# Nanobody mutations against a 2OG-Fe(II) oxygenase

This site on a 2OG-Fe(II) oxygenase posed a mixed chemical problem. A binder had to cover hydrophobic side chains on a helical surface while accommodating the charged and polar residues among them and the backbone of a neighbouring strand. All structures were modelled, and every effect on binding came from a computed interface score rather than an experiment.

Target sequence: MKAPLFEYPTYQYQIKDWEFKKKGLLKRIKEEKFVRTDLQTFETDRQTNKKSYLHYFQDLIKDELWEFVQEAQVTCSMTDVWTVRYQKGDHQTIHNHKSWGFTGILYVEYDPKVHTPTCFVAPWQDPRSDTTSLAYPQNVKEGTIFISPSYTLHFVHPNQVRKHRTIMSFDLLPKLPDHQSVS

Starting nanobody: QLQLVESGGGLVQAGGSLRLSCTASGFAYYMGWFRQGPGKEREFVASIFYDGGSTNYADSVKGRFTISRDNAKNTLYLQMNSLKSEDTAVYYCAATDAVSVVPFSGPWDYDYWGKGTRVTVSS

This is the structural model for those sequences.
Amino acid sequence: MKAPLFEYPTYQYQIKDWEFKKKGLLKRIKEEKFVRTDLQTFETDRQTNKKSYLHYFQDLIKDELWEFVQEAQVTCSMTDVWTVRYQKGDHQTIHNHKSWGFTGILYVEYDPKVHTPTCFVAPWQDPRSDTTSLAYPQNVKEGTIFISPSYTLHFVHPNQVRKHRTIMSFDLLPKLPDHQSVS
Amino acid sequence: QLQLVESGGGLVQAGGSLRLSCTASGFAYYMGWFRQGPGKEREFVASIFYDGGSTNYADSVKGRFTISRDNAKNTLYLQMNSLKSEDTAVYYCAATDAVSVVPFSGPWDYDYWGKGTRVTVSS
């Protein structure tokens, strides 16, 4: 019988009233300056210091983030939010964000028929093979939020189509790791 | 940067009532009121979660003060009834980006602060 020892903490939510919220969100994203850096194969506003839409974004996802806090039993704050756009041929190389905390992804412009969700790398070797396991969030569509530990390695496959792929990423920093560790 | 602007302070007789307002430039999960009396440190008065119903009060104001919020207007309120001279203080609106199942009551939990509105309770 299977006897799981621990569980990798990933969370997935679907934004309610997405079509209405998408319109407001896209309007705010258009106010930001997007750049393409020499080493990156996507457009982003991450280099802009303070995003004008941080509190707007928090309001937009407030119920889903509250559900996350209850399920994960954490105290956290959103320390950063940024937008990434993938045109045809654009991709993102393997990376992670931080040694602790959580990173979320909201799929803003995304077509599951032609786009691939973010690919995650298992943080352990598959004992059944000589390869590392890859996983994809299931049932991703526009308005999906996926939250995973910030140290999880991930990447984005090249966008094969002219229909652009837009996501927003955000970092959640835990306030306190443990009451016994506080001093 | 979340901006907080208080209003509604003034002079009121003991036993009277006053309603403070605080307009925020955007959303926050927790908002609260603090106050600083003459020669005293800033102290917690009340806090409210974004659901509008999860509230916390300092013992000194329980039953007399009511915190509320209007999320459509990003506005926080403090209804102060049965005012006493010890309620004389500068009242500060506060907000935080943090979200937790545990309510916040310390000033170190709040990231954003208004400039304050003065309340004077005369005998």

Residues were numbered sequentially along each chain, not by an antibody scheme. At the start, binder Phe27, Tyr29, Phe49 and Tyr50 lay along the target's helical stretch from Gln58 to Trp66, while binder Val99 reached from that stretch to the strand at Cys76. Each design was compared with the working design, the best found up to that point.

## Y29I

Y29I was inferior to the starting nanobody by the score. Binder Tyr29 had rested against target Lys62 and Leu65 and hydrogen-bonded to the Lys62 backbone, whereas isoleucine only grazed Leu65. The short, branched side chain probably could not cover the same surface, and a new contact between binder Asp97 and target Gln58 did not compensate.

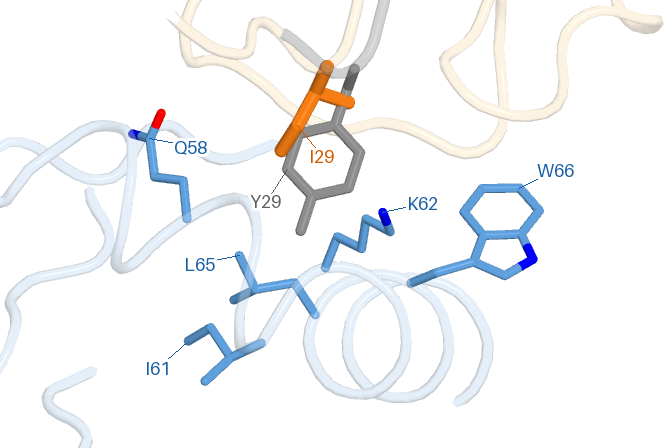
Y29I is shown near target Gln58, Lys62 and Leu65, with the old side chain gray, the new one orange and target residues blue. The close-ups each come from a single predicted structure, whose polar contacts are dashed; some don't hold up in repeat predictions, and the text doesn't count them.

## Y29L

Y29L was predicted to impair binding severely, so the starting nanobody remained the working design. Leucine could not be placed reliably, which left no contacts to compare. The result suggested that hydrophobicity alone did not replace an aromatic ring here.

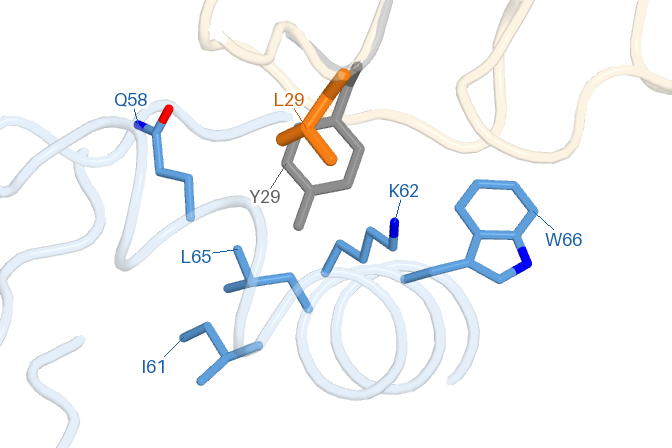
Y29L is shown with target Gln58, Lys62 and Leu65.

## S100D

The S100D design was inferior by the score and was set aside. Aspartate touched and hydrogen-bonded to target Thr75 just as serine had, and binder Trp108 gained contact with target His179. The contacts did not explain the decline, although partly burying a charge may have been costly.

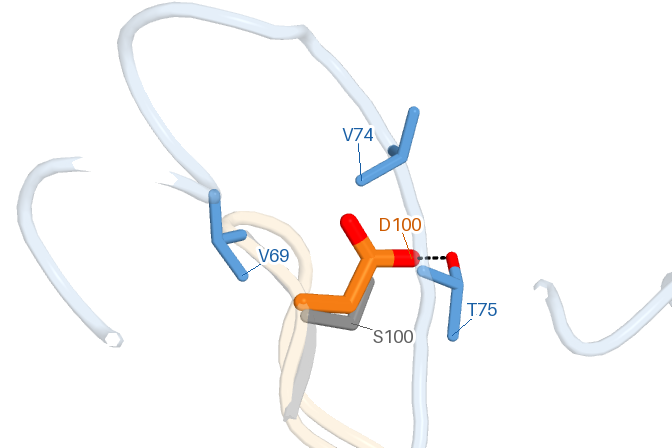
S100D is shown beside target Val69, Val74 and Thr75.

## V99I

V99I was predicted to improve binding and entered the working design. Like valine, isoleucine nestled against target Leu65, Trp66 and Val69 and made a backbone-to-backbone hydrogen bond with Cys76. Its extra carbon plausibly filled this hydrophobic patch better while keeping the beta branching that suits an extended backbone.

Nearby, binder Tyr29 moved its hydrogen bond from the backbone of target Lys62 to that of Gln58, and now leaned on Gln58 as well. Binder Tyr50 took over the bond to the Lys62 backbone.

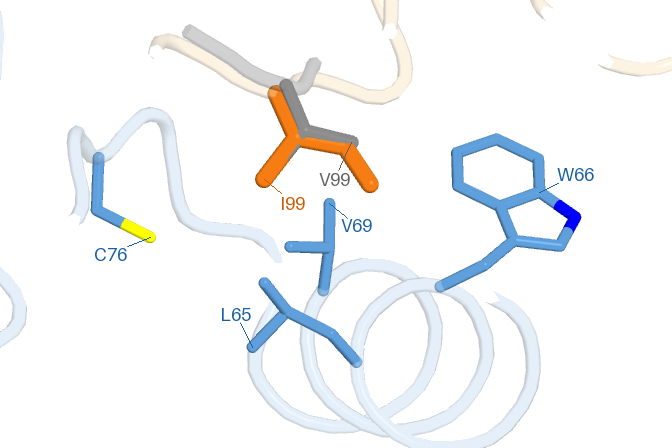
V99I is shown with target Leu65, Trp66, Val69 and Cys76.

## Y29W

By the score, Y29W was far inferior to the V99I working design. Tryptophan still lay against target Lys62 and Leu65 and hydrogen-bonded to Gln58, but lacked tyrosine's packing against Gln58 and its bond to that residue's backbone. Binder Tyr50 also lost its bond to the target Lys62 backbone, and binder Ala98 parted from target Lys175. In this setting, the larger ring seemed to disturb the surrounding interface.

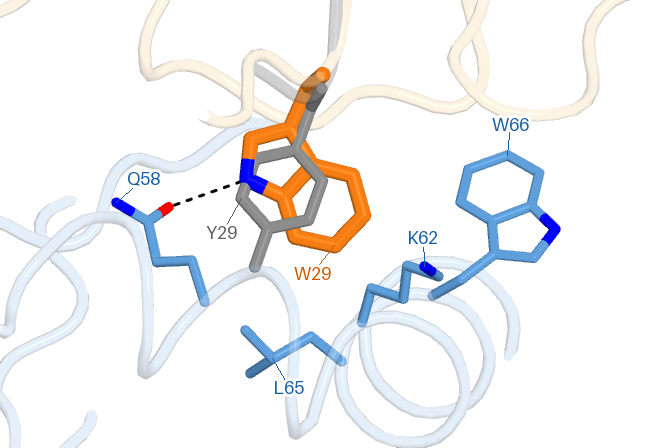
Y29W is shown among target Gln58, Lys62, Leu65 and Trp66.

## I99L

I99L was predicted to impair binding, and Ile99 stayed. Leucine reached the same hydrophobic residues and kept the backbone bond to target Cys76. However, binder Tyr29 no longer packed against target Gln58, nor binder Val101 against target Val69. Since leucine and isoleucine are isomers, the difference probably lay in where the side chain branched.

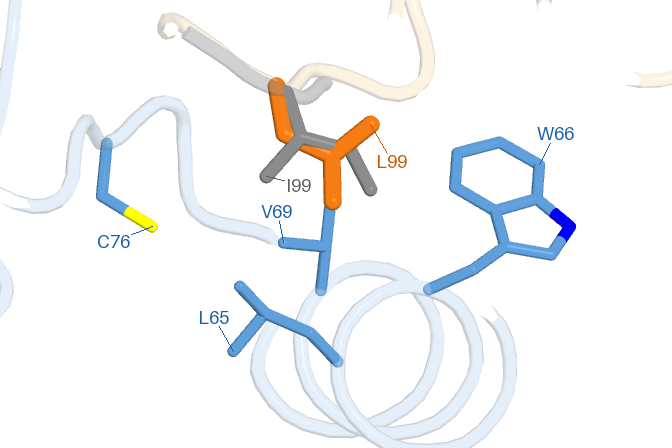
I99L is shown against target Leu65, Trp66, Val69 and Cys76.

## D97N

D97N gave an inferior design by the score. Binder Asp97 had only brushed target His55, Gln58 and the strand from Cys76 to Met78. Asparagine settled against Gln58 and hydrogen-bonded to it, while binder Tyr29 lost its packing there. The new bond may not have repaid that loss or the removal of the negative charge.

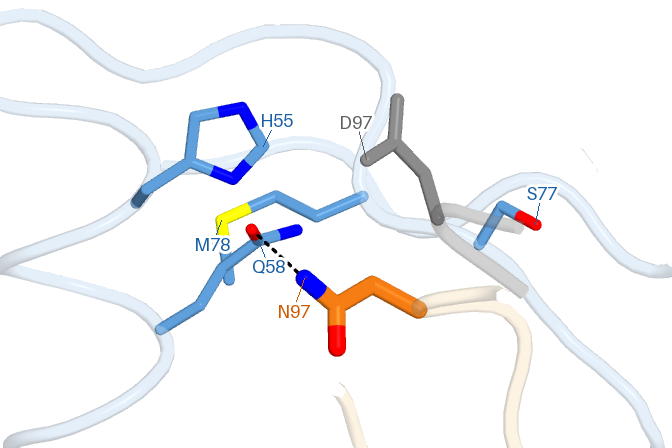
D97N is shown near target His55, Gln58, Ser77 and Met78.

## A98H

The prediction for A98H was impaired binding. Alanine had touched target Lys175, whereas histidine lay against Cys76 and Ser77. Binder Asp109 traded a backbone hydrogen bond to Lys175 for a salt bridge, binder Tyr29 lost its bond to the target Gln58 backbone, and binder Val101 left target Val69. Making room for the ring probably shifted the loop.

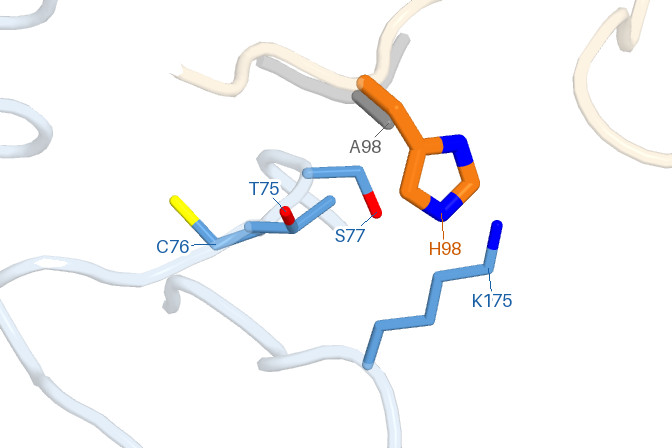
A98H is shown with target Thr75, Cys76, Ser77 and Lys175.

## S100E

S100E was far inferior by the score. Serine had hydrogen-bonded to target Thr75, but the position of glutamate was too uncertain to interpret. Together with S100D, this suggested that an acidic side chain was poorly tolerated here.

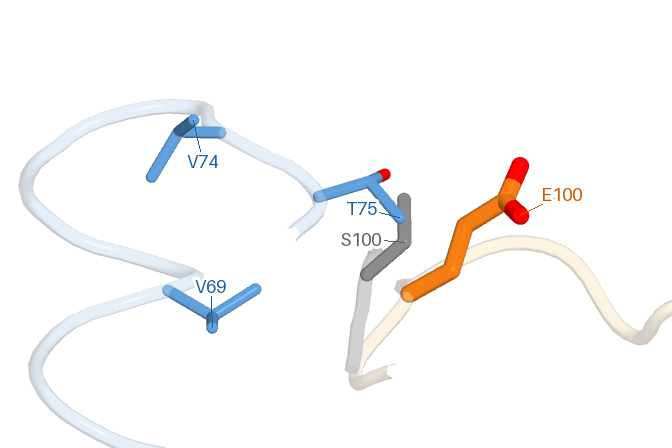
S100E is shown next to target Val69, Val74 and Thr75.

## D111Y

D111Y was predicted to impair binding, leaving V99I as the only mutation in the working design. The salt bridge from binder Asp111 to target Lys175 became a hydrogen bond from neutral tyrosine, and losing the charge pair was a likely cost. Lys175 also lost its contact with binder Ala98 and its bond to the backbone of binder Asp109. Elsewhere, binder Ile99 gained packing against target Cys76, while binder Tyr29 lost packing against target Gln58.

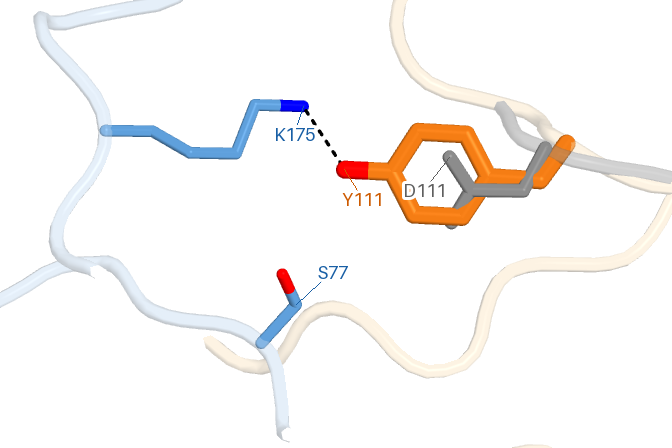
D111Y is shown beside target Ser77 and Lys175.

## Y29W/Y30R/V101L

Y29W/Y30R/V101L was superior by the score, and all three mutations joined V99I in the working design. Binder Trp29 again lay against target Lys62 and Leu65, with a hydrogen bond to Gln58 replacing tyrosine's contacts there. Neither tyrosine nor arginine at binder position 30 touched the target consistently.

Binder Leu101 kept valine's contacts with target Trp66 and Val69, exchanged Gln70 for Gln73 and Val74, and bonded through its backbone to Thr75. Binder Ile99 shifted its packing from target Trp66 to Cys76, and binder Trp108 met target His179. The hydrogen bonds from binder Tyr50 to the target Lys62 backbone and from binder Ser100 to target Thr75 disappeared.

Leucine's longer reach was a plausible benefit, but no single mutation could be credited. Because Y29W alone had been far inferior, its companions apparently offset or changed its effect.

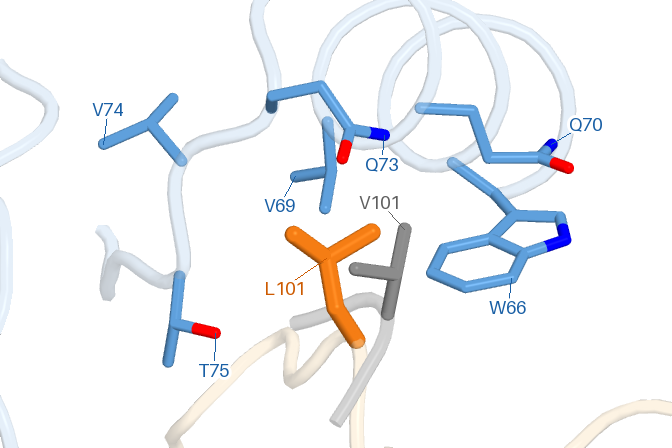
V101L is shown with target Trp66, Val69, Gln70, Gln73, Val74 and Thr75.

## F49P

Against the new working design, F49P was inferior by the score. Proline kept phenylalanine's contact with target Trp66, which binder Trp29 and Asp51 now also reached, the latter with a hydrogen bond. However, binder Ile99 lost target Leu65, and binder Leu101 lost target Gln73 and Val74. Proline's constrained backbone and missing amide hydrogen may have strained this part of the nanobody.

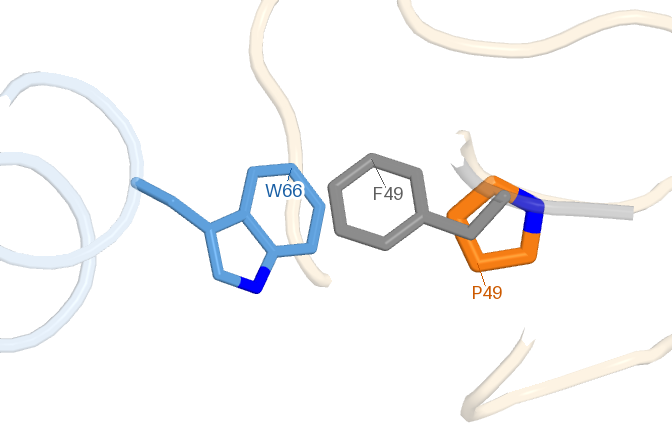
F49P is shown next to target Trp66.

## F49L

F49L left predicted binding about unchanged, and Phe49 was retained. Leucine also touched target Trp66, as binder Trp29 and Ile99 now did, and binder Ser100 regained its bond to target Thr75. These gains may have balanced the loss of the same Ile99 and Leu101 contacts as in F49P. An aromatic ring therefore seemed dispensable at position 49.

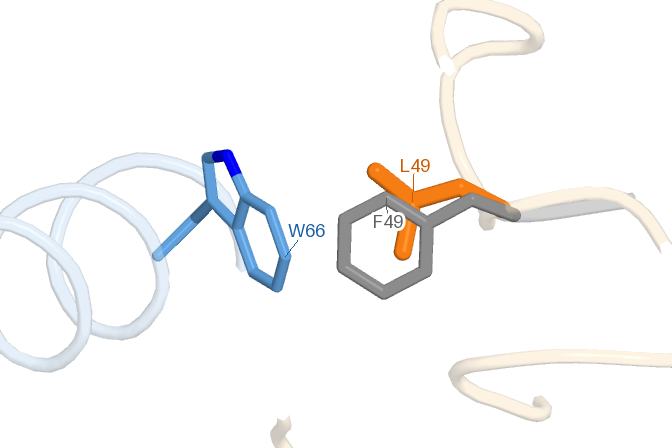
F49L is shown beside target Trp66.

## W29Y

The reversion W29Y was predicted to impair binding and was not kept. Tyrosine touched target Lys62 and bonded to its backbone, but lacked tryptophan's contacts with Gln58 and Leu65. Binder Tyr112 gained packing against target His55, while binder Ile99 and Trp108 lost theirs against target Cys76 and His179, respectively. With Arg30 and Leu101 present, the order of tyrosine and tryptophan had reversed, so the preference at position 29 depended on the rest of the binder.

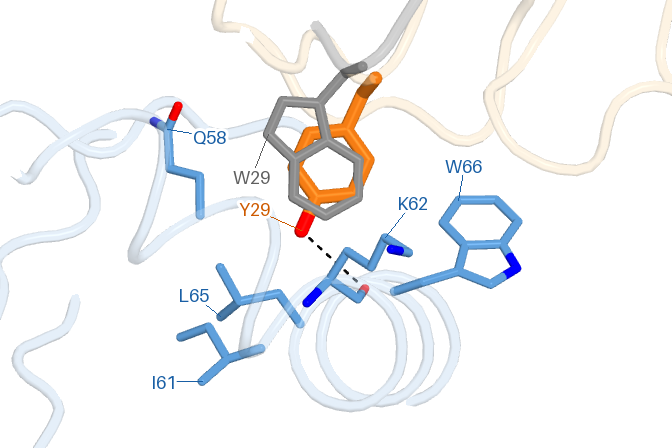
W29Y is shown near target Gln58, Lys62 and Leu65.

## W29F

W29F was superior by the score and was carried forward. Phenylalanine gave up tryptophan's hydrogen bond to target Gln58 but lay across Gln58, Lys62 and Leu65. Binder Asp97 now hydrogen-bonded to target His55 and Gln58, and binder Tyr50 recovered its bond to the target Lys62 backbone.

In exchange, binder Phe27 lost a backbone bond to target His55, and binder Ile99 and Leu101 lost packing against target Cys76 and Val74, respectively. The smaller, nonpolar ring may have covered the helix while leaving Gln58 free to pair with Asp97.

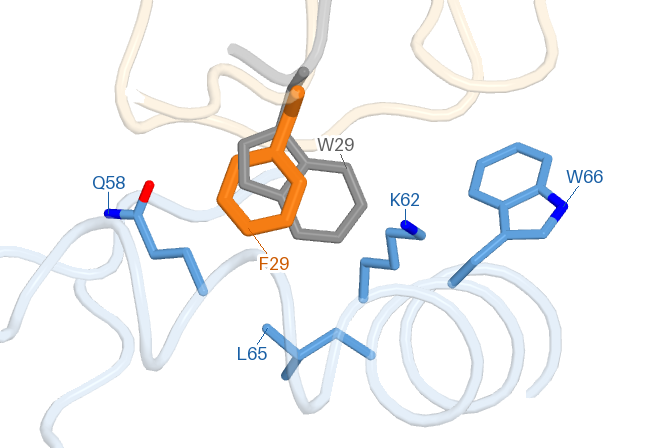
W29F is shown with target Gln58, Lys62, Leu65 and Trp66.

## Y29F/Y30R/V99I/V101L

The best design overall carried Y29F/Y30R/V99I/V101L. It was far superior to the starting nanobody by the score, and its interface was predicted with confidence.

Final sequence: QLQLVESGGGLVQAGGSLRLSCTASGFAFRMGWFRQGPGKEREFVASIFYDGGSTNYADSVKGRFTISRDNAKNTLYLQMNSLKSEDTAVYYCAATDAISLVPFSGPWDYDYWGKGTRVTVSS

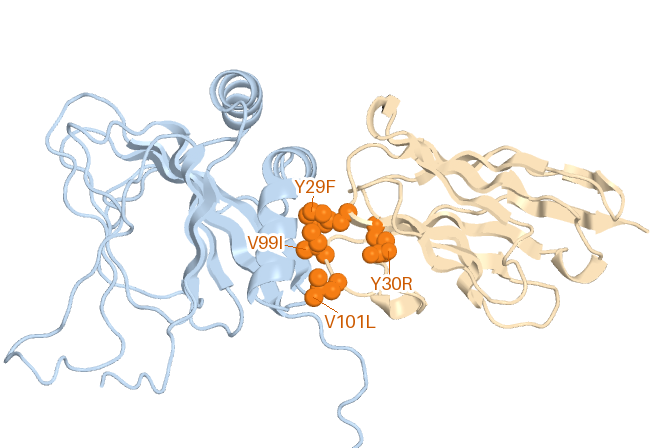
The whole final complex is shown with the target pale blue, the binder pale orange and the side chains that differ from the start as orange spheres.

## What the predictions favored

The predictions favored aromatic cover for the target's helical surface from Gln58 to Trp66, supplied by binder Phe27, Phe29 and Tyr50. Position 29 did best with phenylalanine in the final background, although the ranking of rings depended on context. Position 49 accepted phenylalanine or leucine against target Trp66.

Between helix and strand, binder position 99 preferred isoleucine, which met target Leu65, Trp66 and Val69 while its backbone paired with Cys76. Binder Leu101 extended this hydrophobic surface, but its contribution was never separated from that of Arg30. Around this core, the favored binder residues were small or polar: Asp97 toward target His55 and Gln58, Ala98 beside the strand, Ser100 at target Thr75, and Asp111 near target Lys175.

The predictions argued against isoleucine or leucine at binder position 29, proline at 49, a bulky histidine at 98, leucine at 99, acidic side chains at 100, and the neutral replacements tried at 97 and 111.